# Fitting a minibinder to a mixed hydrophobic and basic kinase surface

This site mixes leucines and isoleucines with arginines, a lysine and histidines, so a binder has to cover nonpolar surface while accommodating the charged and polar groups around it. The target is a non-specific serine/threonine protein kinase from a flowering plant (Magnoliopsida), possibly a single domain of it.

Target sequence: MPSASPDPIDEEREPFAEVDPSGRFGRYTELLGHGAVKKVYRAFDLEEGRDVAWNQIKLSKFSDTPYIIDKIHSEIALLKNLKNDNIIVLYHVWKDNEHNILNFITEECASGNLRDYRKKHRHVSIKALKKWSRQILQGLDYLHTHDPCVIHRDLNCSNIFINGNVGKVINQLIHFIFS

Starting 74-residue minibinder: MSKLKLLAMEIYEKLEEKLNDEAKAILSKENPTKKDIYEAMDITFDLFSGDDPEDIEDGFYLVEMGIKLGDFID

In silico complex, binder last:
Amino acid sequence: MPSASPDPIDEEREPFAEVDPSGRFGRYTELLGHGAVKKVYRAFDLEEGRDVAWNQIKLSKFSDTPYIIDKIHSEIALLKNLKNDNIIVLYHVWKDNEHNILNFITEECASGNLRDYRKKHRHVSIKALKKWSRQILQGLDYLHTHDPCVIHRDLNCSNIFINGNVGKVINQLIHFIFS
Amino acid sequence: MSKLKLLAMEIYEKLEEKLNDEAKAILSKENPTKKDIYEAMDITFDLFSGDDPEDIEDGFYLVEMGIKLGDFID
């Protein structure tokens, strides 16, 4: 006799298009963004039970500029060591050597960056702005007191993201790649 | 004059009428640190109240100054 009991926590999930080598992250087909060298997909963290962003960079685009590949690896290594509620989280990094693609999993910031948020929303309450400003200052203080100290050269309002009601600072590498 | 002192003076001049005595004292230090400037900005932001459009604009100004401060080496 077939069971008709739906799993109350498991709405019908679309199949994953890809799973990372560890089996922890499943990528959907939905693109959150793309550029000449990078694609960002919606994905799911099976271990923590949350949506994440799955970023893919085609390293073949930089075969003539190996210093850029070195810079990308350095920024990823730095991000792995940053732990603060107001810094965008890097969860995982791996390379697909067969296709020469660098994959990395970050926190998904559904509300977008602060510059676009200001343009899209006709009214921003002073209460929300105060909270985000304190969160941004806390993130910047963390970066500057970190050992080693982190300096973000291209930091601006397009590098400040909102995830729910929490302000987040992204590193320079993520901003460069998204541009 | 240090880049931190210049930034502190810029904030002081821009927001003088909205700074309290504590924030003014901090921004007036001869050698303000990054921590000093962050503290003065935090104090000043807490003084903003209500739905005053000028306070909203100055709040975004403070965000931009915090971003600018992120490029400095103390």

All structures and outcomes here are computed predictions, and real binding may differ.

The starting binder meets the target mainly through helices 3 and 4. Each mutant is made from, and compared with, the incumbent, meaning the best design so far. Residues numbered above 100 always belong to the target.

## F60L

The F60L mutant is predicted to bind the target worse. In binder helix 4, F60 rests against target L114, R118 and L129, whereas leucine yields no reliable pose. Leucine is still hydrophobic, so the likely deficit is the ring's reach and flat surface. The starting design remains the incumbent.

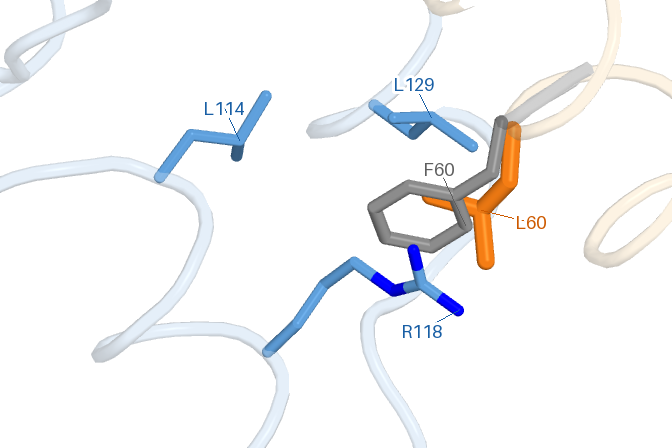
F60L beside target L114, R118 and L129, with the old side chain gray, the new one orange and target residues blue. Only one of the repeated predictions is pictured each time, with dashes for its possible hydrogen bonds; only those that persist from model to model count as bonds in the text.

## F72I

The predicted outcome of F72I for target engagement is a large improvement. Binder F72, in the terminal loop, has no consistent target contact, and isoleucine only grazes H144. The gains appear elsewhere: binder E64 forms a salt bridge with target R118, and binder I67 reaches I136 and I160. The effect may be indirect, with the smaller residue letting helix 4 settle more closely. This mutant becomes the incumbent.

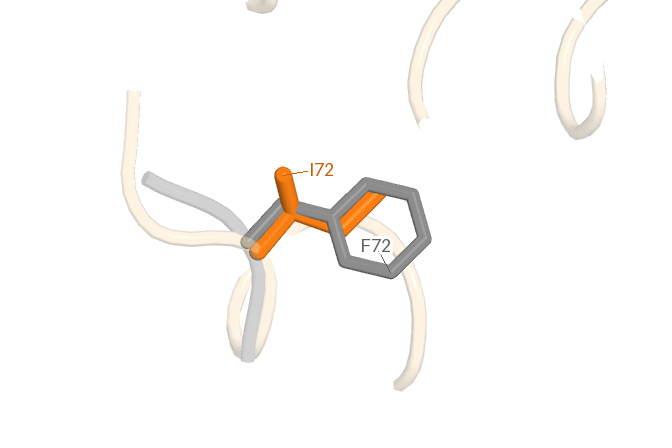
F72I, with the old binder laid onto the new pose and no target residue near enough to draw.

## E64W

Modelled next is E64W, which appears to impair binding severely. Binder E64 in helix 4 pairs with target R118 and lies against C157; with tryptophan, no dependable complex emerges. Replacing a complementary charge with a bulky neutral ring plausibly explains the loss. E64 stays.

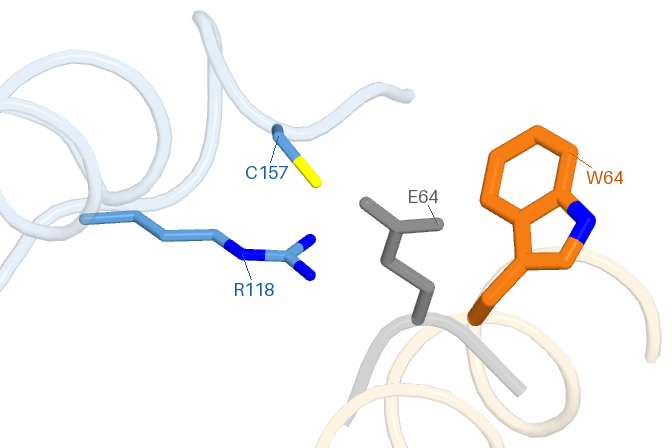
E64W with target R118 and C157.

## V63I

The V63I mutant is expected to bind far worse. Binder V63 in helix 4 touches target L129. Isoleucine adds L114 and S133, and binder F60 gains contact with L114. Farther along the binder, however, I67 loses target I136, L69 loses L137 and D71 loses L155. The extra carbon may wedge the helix away from those partners. Valine is retained.

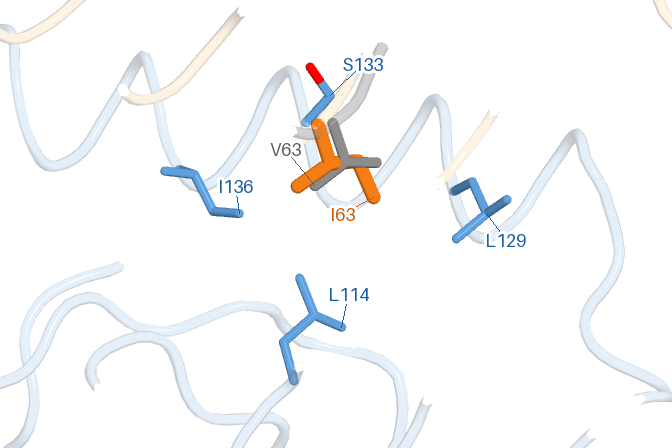
V63I with target L114, L129, S133 and I136.

## I73S

For I73S, the computed outcome is a large loss of engagement. Binder I73, in the terminal loop, leans on target H144, and the serine mutant cannot be placed with confidence. A small polar group probably cannot supply the packing that secures this end. The incumbent stands.

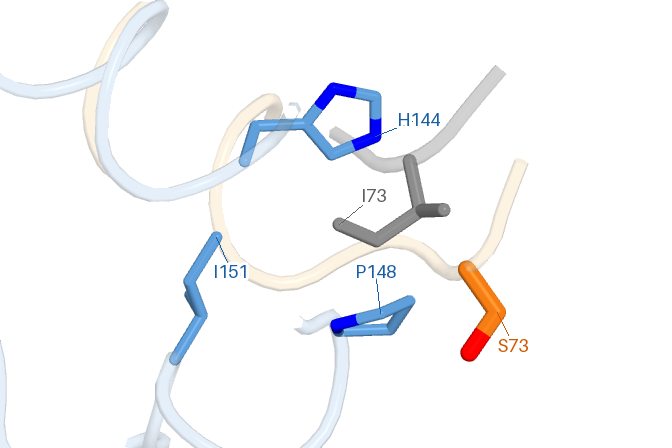
I73S with target H144, P148 and I151.

## G50M

When G50M is modelled, it appears to weaken binding. Binder G50, in the loop between helices 3 and 4, only brushes target I126, while methionine packs against both S125 and I126. These added contacts do not explain the loss. The mutation is dropped.

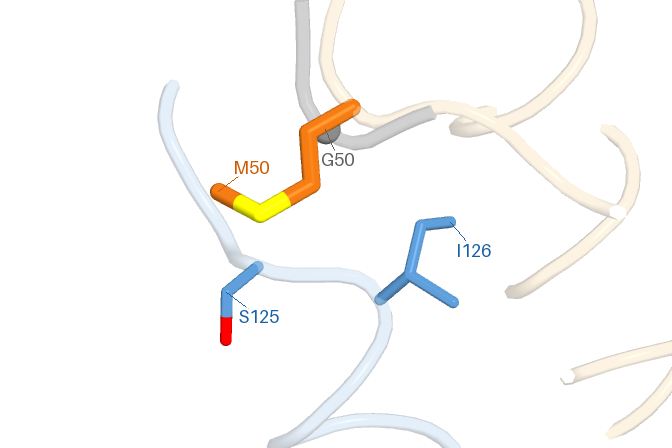
G50M with target S125 and I126.

## G59H

The G59H mutant is predicted to bind much worse. Binder G59 in helix 4 lies just within reach of target L129, and histidine leaves the binding pose uncertain. Glycine's faint contact may mark a close approach with no room for a ring. G59 is kept.

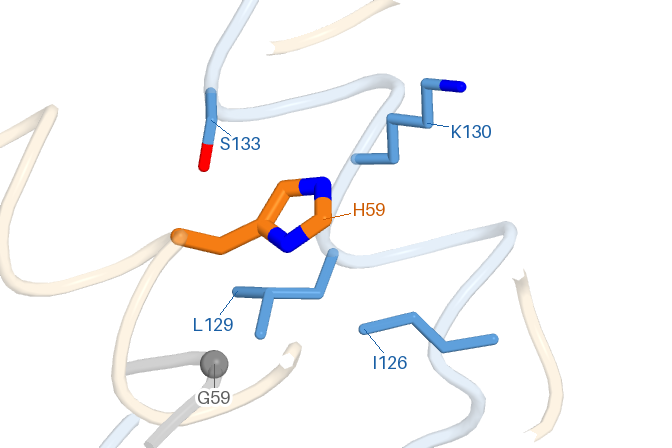
G59H with target I126, L129, K130 and S133.

## G50D

The expected outcome of G50D is improved engagement. Where the binder's loop glycine skims target I126, aspartate rests on S125 and hydrogen-bonds to the I126 backbone. Binder F45 also gains contact with I126. Backbone amides at the start of a helix often welcome a carboxylate, which could explain why aspartate helps where methionine does not. G50D joins F72I in the incumbent.

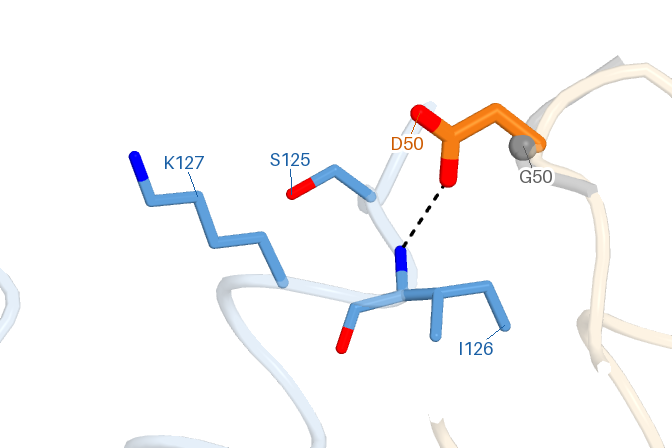
G50D with target S125, I126 and K127.

## D55N, I56R and G70A

Modelled together, D55N, I56R and G70A appear to impair binding greatly. All lie in binder helix 4. Position 55 grazes target I126 before and after. I56R trades packing on I126 for hydrogen bonds to the backbone of R118, H121 and R122, bringing its positive charge close to that of R118. G70A exchanges a backbone hydrogen bond to target H144 for packing on L140, and binder D50 gains packing on I126.

Repulsion and lost hydrophobic cover may outweigh the new bonds, but no mutation can be blamed individually. None is carried forward.

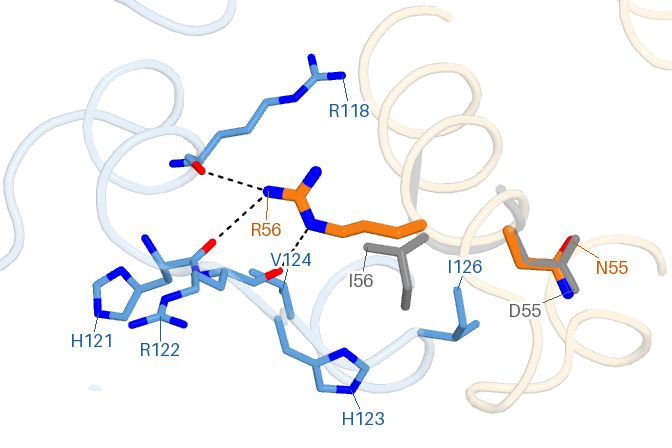
I56R and D55N with target R118, H121, R122, H123, V124 and I126.

## D42R

The D42R mutant is computed to bind far worse. From binder helix 3, D42 forms salt bridges with target K130 and R134; arginine gives no trustworthy pose. Reversing the charge probably turns attraction into repulsion. D42 stays.

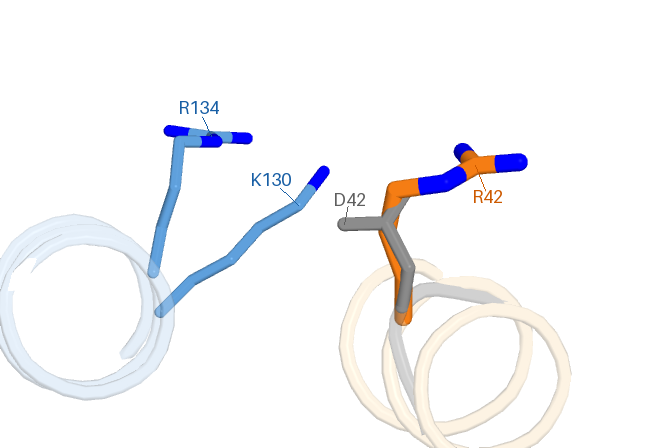
D42R laid onto the earlier design's pose, with target K130 and R134.

## E57Y, F60V and G70Q

The predicted result of combining E57Y, F60V and G70Q is a large loss of engagement. In the incumbent's helix 4, E57 pairs with target R118, F60 covers R118, V124 and L129, and G70 makes a backbone hydrogen bond to H144. The mutant has no reliable pose. Lost charge, reduced packing and added bulk could each contribute, and their effects cannot be separated. The incumbent is unchanged.

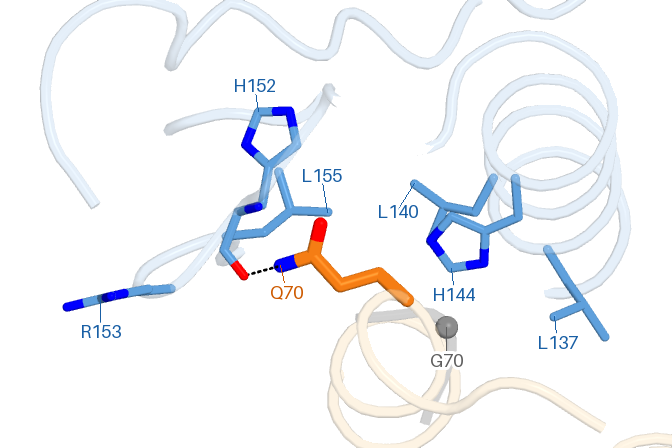
G70Q with target L137, L140, H144, H152, R153 and L155.

## F45Y

In the model, F45Y appears to leave binding about the same. At this position in binder helix 3, either ring contacts target I126, L129, K130 and S133. The added hydroxyl seems tolerated without offering a benefit, and the incumbent keeps F45.

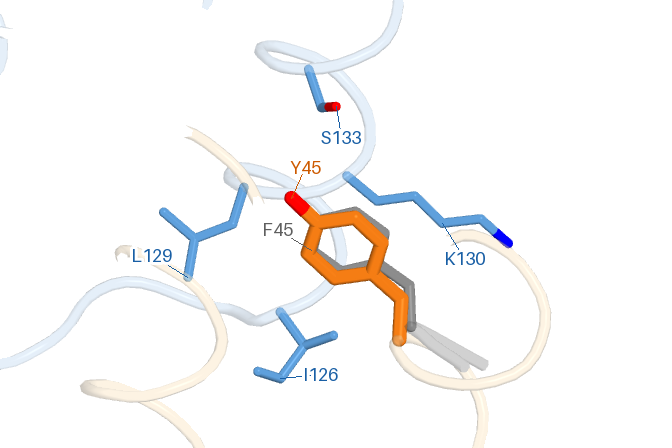
F45Y with target I126, L129, K130 and S133.

## F60W

The F60W mutant is predicted to bind better. Tryptophan preserves binder F60's contacts with target R118, V124 and L129 and extends to L114 and W132, although binder E64 loses its packing on C157. Together with the leucine result, this suggests that the patch rewards a broad aromatic surface. F60W enters the incumbent.

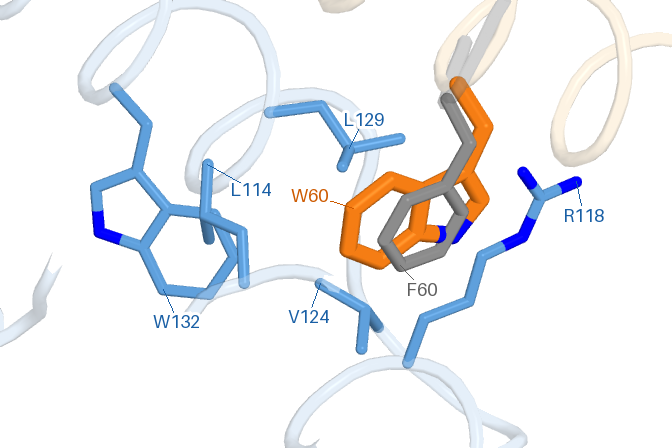
F60W with target L114, R118, V124, L129 and W132.

## E13N, F45S and D71M

The computed outcome of E13N, F45S and D71M together is an improvement in engagement. Position 13, in binder helix 1, has no persistent target contact either way. F45S gives up the ring's packing on target I126, L129 and S133, but still touches K130 and now hydrogen-bonds to it. Binder D42 also gains a backbone hydrogen bond to K130. In helix 4, D71M retains target H152 and adds R153 and L155.

Methionine's flexible nonpolar chain and the new polar bonds are both plausible contributors, though neither is tested alone. All three mutations are carried forward.

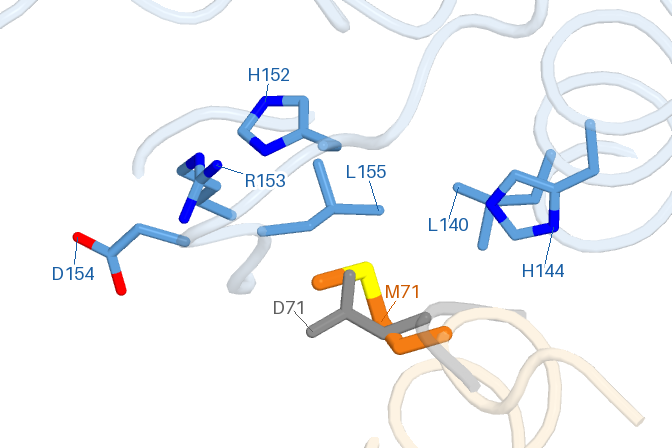
D71M with target L140, H144, H152, R153, D154 and L155.

## G70W

The mutation modelled here is G70W, and it appears to impair binding. In this incumbent, G70 of helix 4 lightly touches target L137, L140 and H144. Tryptophan packs against L140, D141 and H144, but binder I67 loses I136 and binder I73 loses H144. The ring seems to gain its contacts by displacing its neighbours. Glycine is retained.

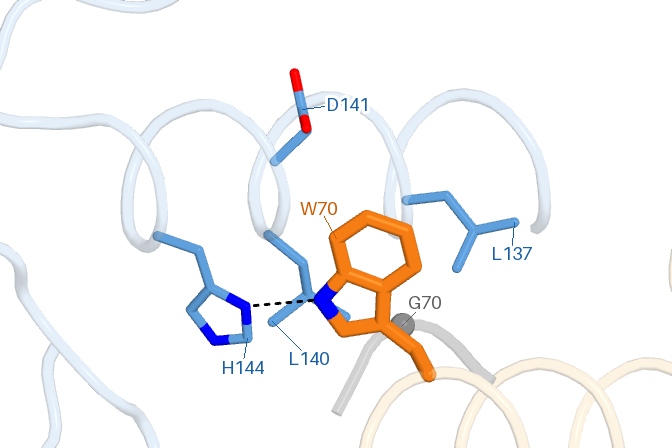
G70W with target L137, L140, D141 and H144.

## The design with E13N, F45S, G50D, F60W, D71M and F72I

The best design overall is predicted to bind far better than the start, and its interface is modelled with confidence.

Final sequence: MSKLKLLAMEIYNKLEEKLNDEAKAILSKENPTKKDIYEAMDITSDLFSDDDPEDIEDGWYLVEMGIKLGMIID

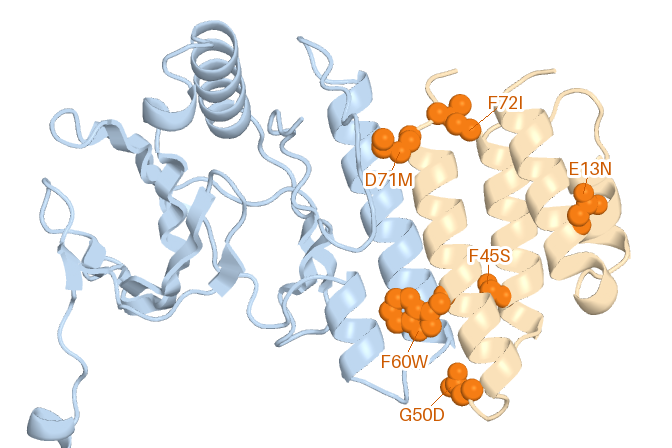
The final complex, with the target pale blue, the binder pale orange and side chains that differ from the start as orange spheres.

## What this target wants from a binder

The predictions favor a hydrophobic face along binder helix 4: a large aromatic at 60 against target L114, L129 and W132, a compact valine at 63, and I67 reaching I136 and I160. Binder Y38 covers target L137, while F48 and I56 cover I126. At the binder's tail, isoleucine is preferred to phenylalanine at 72 and to serine at 73. Binder M71 and S45 are supported only as part of a combined change.

Around that face, the predictions favor acidic partners for the target's basic residues, with binder D42 and D46 at K130 and E64 at R118. Aspartate at 50 suits the target backbone at I126.

They disfavor reversing the charge at binder position 42, replacing the acid at 64 with a bulky ring, shrinking 60, and adding bulk at 59, 63 or 70. Extra local contact is a poor guide when it comes at the expense of packing elsewhere along the helix.